Antibody variants against a Xenorhabdus GCN5 family acetyltransferase

A tryptophan on a beta strand stands out among the aromatic and acidic residues at this site on the target, a GCN5 family acetyltransferase from Xenorhabdus.

Target sequence: MLITLTDVNKNNYDAVCDLAVTDDQLDYIAENAYSITQSKFFPSYQTRAICLDGEPVGFFMWVPDDDQRITIWRFMVDKNHQNKGIGRKALSLALDEIRRTDPLKAIGISYDPNNLVAKNLYASFGFVDVGMDEEVEEMLAVIGG

Starting antibody Fv: VH: QVQLQESGPGLVKPSETLSLTCTVSGFSFYSNATHWVRQAPGKGLEWLGVIENQGETYYNTPFTSRLTISVDTSKNQFSLKLSSVTAADTAVYYCARELPPGNGHWGQGTLVTVSS VL: EIVLTQSPDFQSVTPKEKVTITCRASQSVIYLLHWYQQKPDQSPKLLIKHASKLLSGIPSRFSGSGSGTDFTLTINSLEAEDAATYYCQQVVDLPWTFGQGTKLEIK

In silico complex, binder last:
């Protein structure tokens, strides 16, 4: 089982847009498509497909917050590939790539604090919760540099 | 909580520059994009442009020669300048935030009247 | 630029009725379409994002459907406070555009 991060491109974007985190039939809302659209207009927004043996099974985007922090947005693994260690490996790879890109910045992640699996995963990498945005119902956690 | 507040002069003379400020208060990631939208009296919504936290902008086509959107991240403030205004630029001007996972927060709006 | 055309422009409605508002895009927006409610003298309020996802705090009588070019906002049992103007917005390509609006009034 080989987990890799790849660019989102014309050959894989369709598969990335079909990924979903739940069994809800209304998951035709592809938040990934929205993130890819943002990255088209803002070159500083970076998208990655999480691939299992070359096939897209997850997605994330990172953005520079300011001079001091890069934040991971919309980190997801497809509903059919959860609980297989894919998220842990992908997050490790993501942190490595972000640190190579900008080694002096802190790294943030935005997540749903009611998702205890995600909360525990991020905490195990050393992320510390720093603030809740109640209007988007998301926690920011940061790992210091 | 996050709040957006538009401010600026309510009256601008024709041919002058309309200048507005949007101040964001409360918890915020500097990476969030801020939009400007306007609404002429009795009319629909018109998207003007967007700025992301690092200063990258996109302007609606009719405004590319007259519109400047900027950010001062140290003050958590976004600015809009629209040059060479006419009566057609009379509108309520809104700033709005794009937030993960995509909720929009809108300011209360500020009316700008272009009149001699 | 992507043009959004709403229908109807105006509708006089009776409380408790089902109301349907449509939005047609000049080209596919996939499902990257939002619905807003604007009451008189207020700023617009986001109701539904990405065609069908109802925002937290919005009454369940509101729903959205559609993909590609044809989208529908439905109010399943109209309340008096739903009298407002409704706008669709596409977020697939810049410039982002709004529909012309649909005004609902209570009979």
């Amino acid at each position: 089982m080989l987990i890799t991060l790849t660019d989102v491109n014309k050959n894989n974007y369709d598969a990335v847009c079909d990924l979903a985190v739940t069994d809800d039939q209304l998951d035709y809302i592809a938040e990934n498509a929205y993130s890819i659209t943002q990255s088209k207009f803002f070159p500083s927004y970076q998208t990655r497909a999480i691939c299992l043996d070359g096939e897209p099974v997850g997605f994330f985007m990172w953005v520079p917050d300011d001079d001091q922090r890069i934040t991971i947005w919309r980190f997801m693994v497809d509903k059919n590939h959860q609980n297989k260690g894919i998220g842990r490996k992908a997050l490790s790879l993501a942190l490595d790539e972000i640190r190579r890109t900008d080694p002096l910045k802190a790294i943030g992640i935005s997540y749903d604090p009611n998702n205890l699996v995600a909360k525990n995963l991020y905490a195990s990498f050393g992320f510390v919760d720093v603030g809740m945005d109640e209007e988007v119902e998301e926690m920011l956690a940061v790992i210091g540099g | 909580q996050v709040q957006l507040q538009e401010s600026g002069p309510g009256l601008v003379k024709p041919s002058e520059t309309l200048s507005l400020t949007c101040t964001v208060s409360g918890f915020s990631f500097y990476s969030n994009a801020t939009h400007w939208v306007r609404q002429a009296p009795g009319k629909g919504l018109e998207w003007l442009g967007v700025i992301e936290n690092q200063g990258e902008t996109y302007y609606n086509t009719p405004f590319t020669s007259r519109l400047t959107i900027s950010v001062d991240t140290s003050k958590n403030q976004f600015s809009l300048k629209l040059s060479s205004v006419t009566a057609a630029d009379t509108a309520v001007y809104y700033c709005a935030r794009e937030l993960p996972p995509g909720n929009g927060h809108w300011g209360q709006g500020t009316l700008v009247t272009v009149s001699s | 630029e992507i043009v959004l055309t709403q229908s109807p422009d105006f509708q006089s409605v009776t409380p408790k009725e089902k109301v349907t508002i449509t939005c047609r895009a000049s080209q596919s927006v996939i499902y990257l379409l939002h619905w807003y409610q604007q009451k008189p003298d207020q700023s617009p309020k986001l109701l539904i994002k990405h065609a069908s996802k109802l925002l937290s705090g919005i009454p369940s009588r509101f729903s959205g459907s559609g993909s590609g070019t044809d989208f529908t906002l439905t109010i399943n049992s109209l309340e008096a406070e739903d009298a407002a103007t409704y706008y669709c917005q596409q977020v697939v390509d810049l410039p982002w555009t709004f529909g012309q609006g649909t005004k609902l009034e209570i009979k």

All structures and outcomes here are computed, and none has been tested experimentally. H: and L: mark the antibody's heavy and light chains, each numbered sequentially, while unprefixed residues are the target's. Each step modifies the current lead, the best design so far.

1. If we make L:p.Tyr31Lys in CDR-L1, do we lose modelled affinity? Prediction: no, we gain it, and the change is kept. The starting design has no reliable placement on the target, and L:Lys31 makes no lasting contact. A positive charge may suit this acidic surface, but no specific interaction explains the gain.

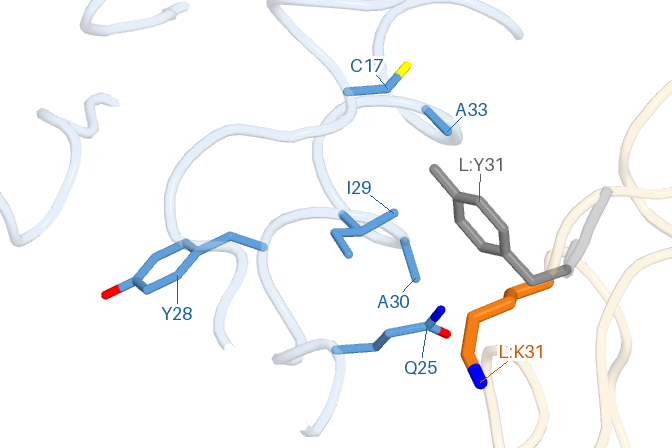
L:p.Tyr31Lys near Tyr28, Ile29 and Ala30, with the old side chain gray, the new one orange and target residues blue. Throughout, dashed lines are the polar contacts of just the one model drawn; the discussion ignores those that don't recur across predictions.

2. Where does L:p.Asp93Ser in CDR-L3 land relative to the current lead? Prediction: far below it. L:Asp93 forms a salt bridge with Lys40, whereas the serine variant cannot be placed with confidence. Losing the charge or the longer side chain may be responsible in this background. Aspartate stays.

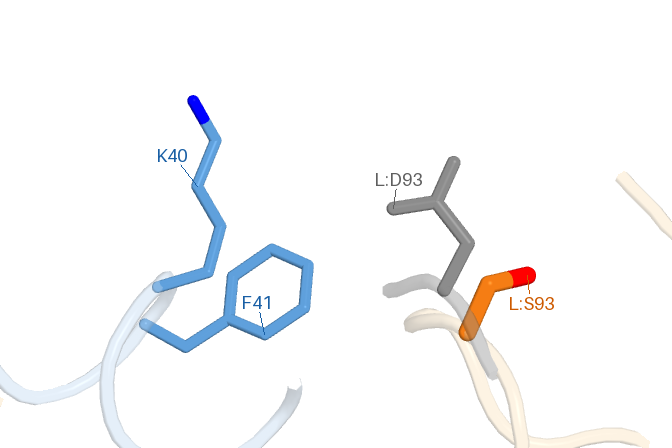
L:p.Asp93Ser with Lys40 and Phe41.

3. True or false: H:p.Ser28Asn with L:p.Leu32Phe boosts expected affinity? Prediction: false; it goes down, and both are dropped. In the lead, H:Ser28 in CDR-H1 hydrogen-bonds to Asp133, and L:Leu32 in CDR-L1 rests against helical Ala30, Ala33 and Tyr34. The variant's placement is uncertain. Phenylalanine may crowd the helix, though either change could be at fault.

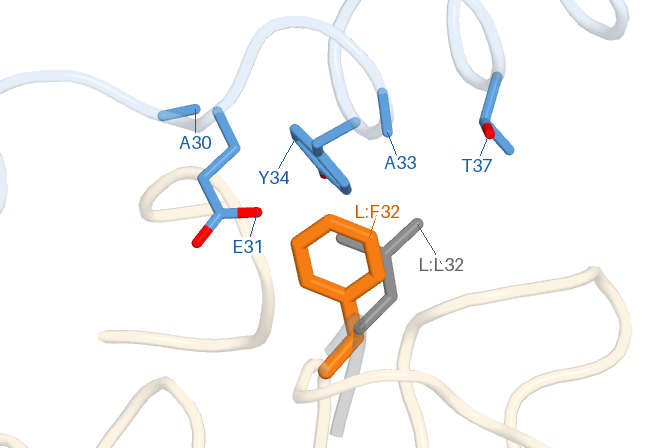
L:p.Leu32Phe with Ala30, Ala33 and Tyr34.

4. Does H:p.Gly104Ile in CDR-H3 cost computed affinity? Prediction: no, affinity rises, and this becomes the current lead. Neither residue holds a contact with the target, and H:Phe29 loses its backbone hydrogen bond to Asp133. Isoleucine might restrict the loop's flexibility, but the contacts leave the improvement unexplained.

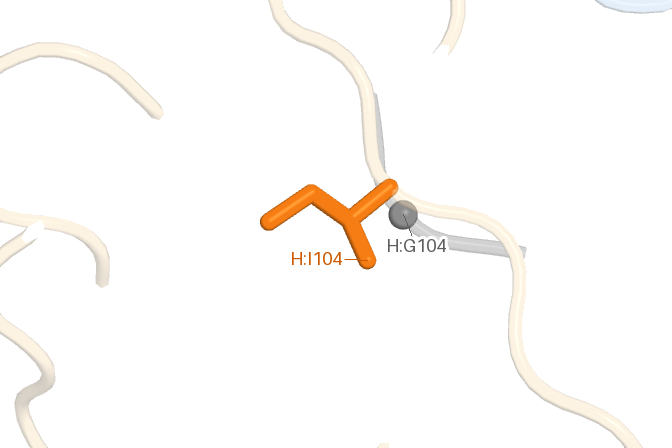
H:p.Gly104Ile, with no target residue close enough to draw.

5. Where does H:p.Phe29Arg with H:p.Glu98Ile rank against the current lead? Prediction: far below it, so neither is kept. H:Phe29 in CDR-H1 lies against Val130 through Asp133 and Leu140, its backbone bonding to Arg69. H:Glu98 in CDR-H3 hydrogen-bonds to Tyr34. The variant has no dependable pose, perhaps because it gives up aromatic packing and a hydrogen bond together.

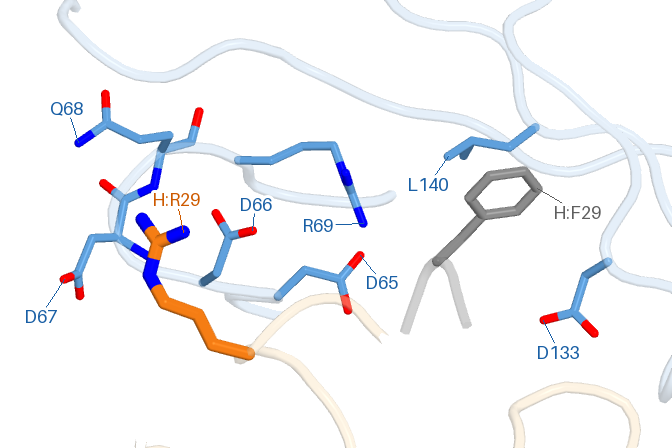
H:p.Phe29Arg laid onto the earlier design's pose, with Arg69, Asp133 and Leu140.

6. True or false: H:p.Glu56Gln, H:p.Glu98Lys and L:p.Leu32Phe together raise modelled affinity? Prediction: false; it falls sharply, and the lead stands. The original residues contact Pro43 (H:Glu56, in CDR-H2), Tyr34 (H:Glu98) and the helix around Ala33 (L:Leu32). No convincing placement survives. Lysine's side chain cannot accept a hydrogen bond as glutamate's can, and phenylalanine may again be too bulky, but neither effect is isolated.

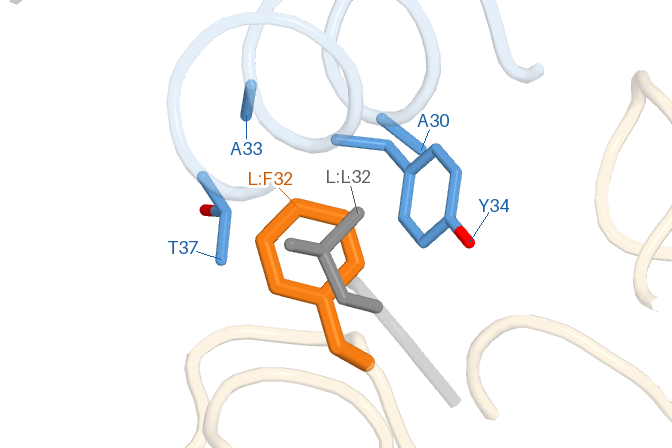
L:p.Leu32Phe with Ala30, Ala33, Tyr34 and Thr37.

7. If we make H:p.Phe29Asp, H:p.Pro101Arg and L:p.Val92Gln, do we lose expected affinity? Prediction: no, it stays about level, and the lead is unchanged. H:Asp29 trades ring packing for a salt bridge with Arg69, but sits near the like charge of Asp66. In CDR-H3, where proline touched Glu31, H:Arg101 forms salt bridges with Asp112 and Glu138 and bonds to the target's backbone. L:Gln92, like valine, makes only glancing contact. The antibody shifts, and H:Tyr30 leaves Trp73, Ser110 and Asp133, so gains and losses plausibly cancel.

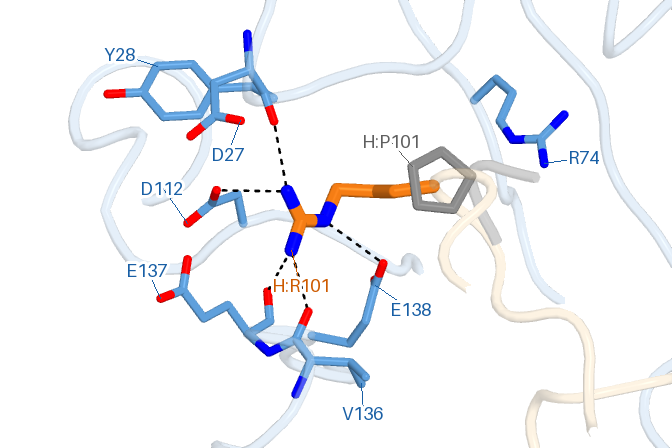
H:p.Pro101Arg with Asp27, Asp112 and Glu138.

8. Where do H:p.Asn53Thr, H:p.Gly102Ser and L:p.Val91Thr together land relative to the current lead? Prediction: above it, and all carry forward. H:Thr53 in CDR-H2 preserves a hydrogen bond to the Pro64 backbone, and L:Thr91 preserves packing against Tyr34. Where glycine only grazed Tyr34, H:Ser102 rests against it and bonds to Glu31. H:Phe29 regains its Asp133 bond and H:Gln54 adds one to Pro64, although some packing is lost elsewhere. The added bonds may help, but no single change earns the credit.

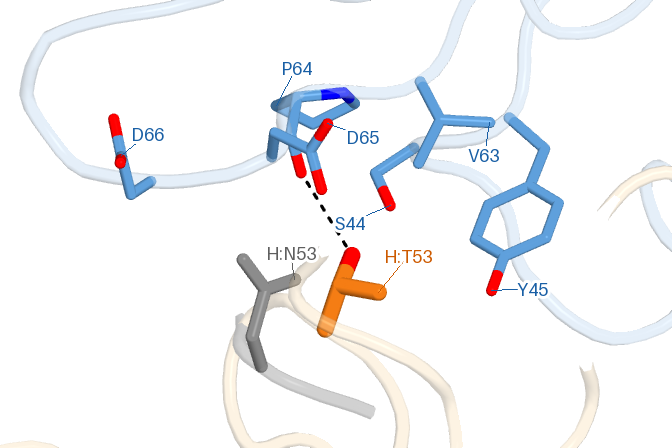
H:p.Asn53Thr with Ser44, Pro64 and Asp65.

9. True or false: H:p.Asn32Asp, H:p.Ile104Pro and L:p.Val92Ile improve computed affinity? Prediction: false; it drops, and the set is discarded. All three original residues touch the target only lightly. H:Asp32 now bonds to Gln38 and Tyr45 and meets Trp73, the L:Ile92 backbone bonds to Thr37, and H:Pro104 has no stable contact. However, H:Phe29 comes away from Val130, Gly131 and Met132, which may outweigh the new bonds.

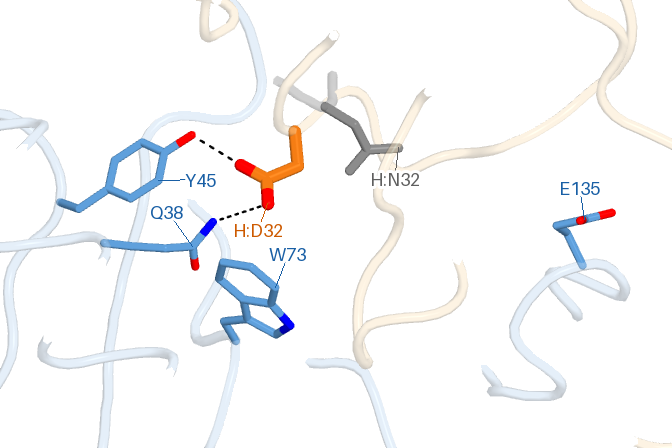
H:p.Asn32Asp with Gln38, Tyr45 and Trp73.

10. If we make H:p.Ser31Ile and H:p.Glu56Tyr, does modelled affinity suffer? Prediction: no, it improves, and both are kept. H:Ser31 in CDR-H1 hydrogen-bonds to Asp65, whereas isoleucine merely brushes Asp65 and Asp66. Neither H:Glu56 nor H:Tyr56 has a persistent contact here, and L:His50 loses its bond to Glu31. The contacts do not explain the gain, though shedding negative charge may suit an acidic target.

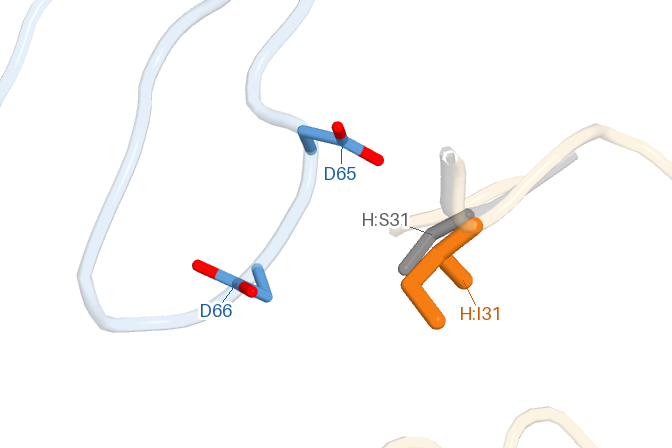
H:p.Ser31Ile with Asp65 and Asp66.

11. Where does the variant with H:p.Phe27Met, H:p.Phe29Pro and H:p.Glu52Ile stand against the current lead? Prediction: below it, so it is set aside. H:Met27 lacks the backbone bonds that phenylalanine made to Glu134. H:Pro29 still reaches Arg69, Asp133 and Leu140 but leaves Val130 and Gly131. H:Ile52 stays against Phe42, yet its nonpolar side chain cannot keep the bond to Ser44. The salt bridge from H:Arg97 to Glu135 also goes. Any of these losses could contribute.

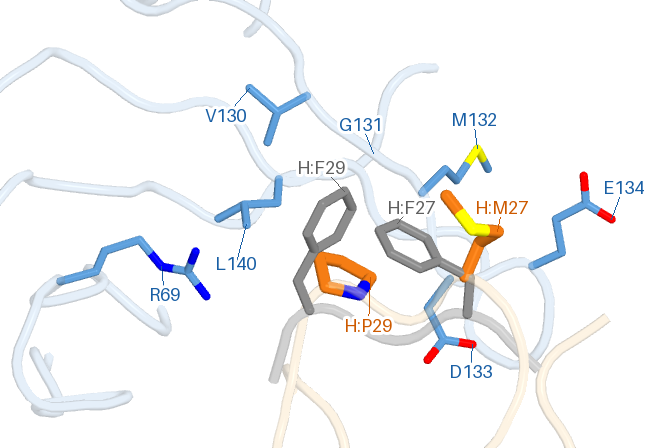
H:p.Phe29Pro and H:p.Phe27Met with Arg69, Val130, Glu134 and Leu140.

12. True or false: H:p.Gln54Glu with H:p.Leu99Thr strengthens expected binding? Prediction: false; binding weakens, and the pair is dropped. H:Glu54 still lies against Ser44 and Pro64 but loses the bond to the Pro64 backbone, plausibly because glutamate lacks glutamine's hydrogen bond donor. H:Thr99 in CDR-H3 exchanges packing against Glu135 for a bond to Asp133. The antibody also shifts, making the cause hard to assign.

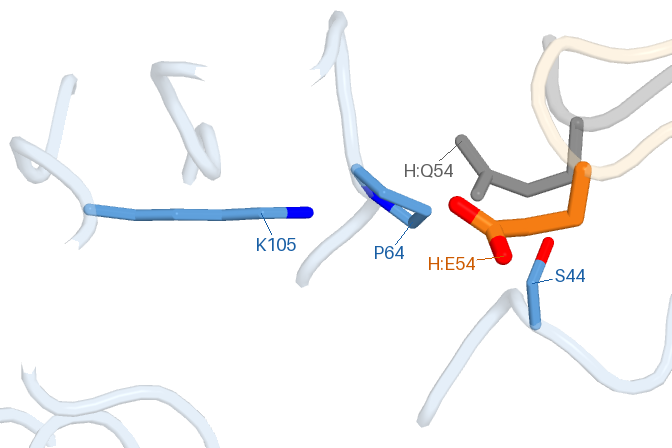
H:p.Gln54Glu with Ser44, Pro64 and Lys105.

13. Do H:p.Phe27His and L:p.Asp93Asn cost computed affinity? Prediction: no, we gain it, and both join the current lead. H:His27 gives up the backbone bonds to Glu134. L:Asp93 by now only skims Lys40 and Phe41, and asparagine skims Phe41 alone. H:Asn32 gains packing against Trp73, which may help, but the changed residues' own contacts offer no explanation.

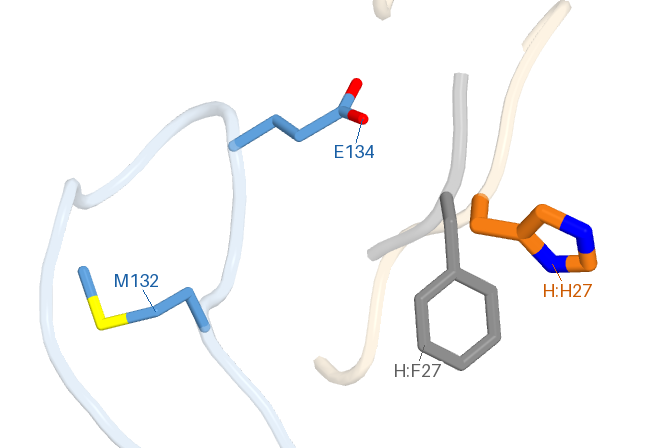
H:p.Phe27His with Met132 and Glu134.

14. Where do H:p.Leu99Thr, H:p.Ser102Gly and L:p.Asn93Asp together land relative to the current lead? Prediction: above it, and all are kept. H:Thr99 retains leucine's packing against Glu135 and Val136 and adds a backbone bond to Gln38. H:Gly102 loses the Glu31 bond and most contact with Tyr34, while L:Asp93, like asparagine, just brushes Phe41. H:Tyr30 settles against Thr71 and Trp73. Since H:Thr99 also appears in the weaker variant of step 12, the accompanying residues seem to matter.

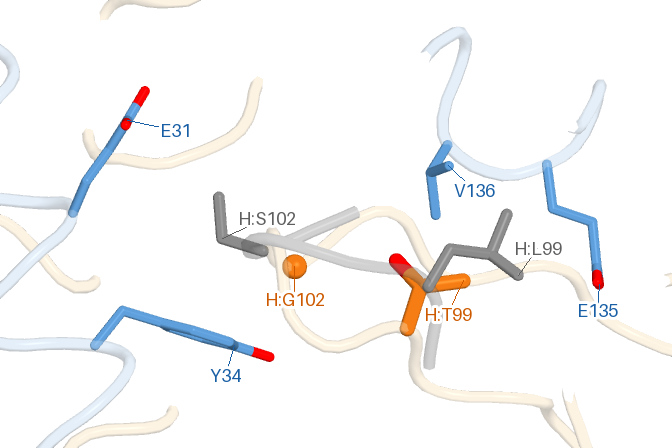
H:p.Leu99Thr and H:p.Ser102Gly with Glu31, Tyr34, Glu135 and Val136.

The step 14 design is the best overall, predicted to be far better than the start, with a confidently modelled interface. It differs from the start at H:His27, H:Ile31, H:Thr53, H:Tyr56, H:Thr99, H:Ile104, L:Lys31 and L:Thr91.

Final sequence: VH: QVQLQESGPGLVKPSETLSLTCTVSGHSFYINATHWVRQAPGKGLEWLGVIETQGYTYYNTPFTSRLTISVDTSKNQFSLKLSSVTAADTAVYYCARETPPGNIHWGQGTLVTVSS VL: EIVLTQSPDFQSVTPKEKVTITCRASQSVIKLLHWYQQKPDQSPKLLIKHASKLLSGIPSRFSGSGSGTDFTLTINSLEAEDAATYYCQQTVDLPWTFGQGTKLEIK

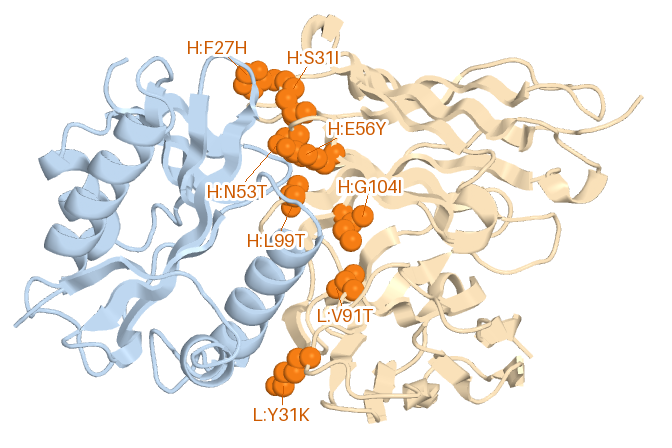
The whole final complex, with the target pale blue, the antibody pale orange and side chains that differ from the start as orange spheres.

What does this target want from a binder? The predictions favor aromatic rings against its strands: H:Phe29 on Val130, Gly131 and Leu140, and H:Tyr30 on Thr71 and Trp73, with H:Pro100 and H:Pro101 also covering the tryptophan. Around Tyr34 they favor modestly sized L:Leu32 and L:Thr91, plus a hydrogen bond acceptor at H:Glu98. Polar H:Glu52, H:Thr53 and H:Gln54 engage Ser44 and the backbone around Pro64, while positive H:Arg97 and L:Lys53 pair with Glu135 and Glu31.

The predictions disfavor serine in place of L:Asp93. More tentatively, because these changes come in groups, they disfavor enlarging L:Leu32, replacing H:Glu98, making H:Gln54 acidic, and removing the H:Phe29 ring without compensating contacts.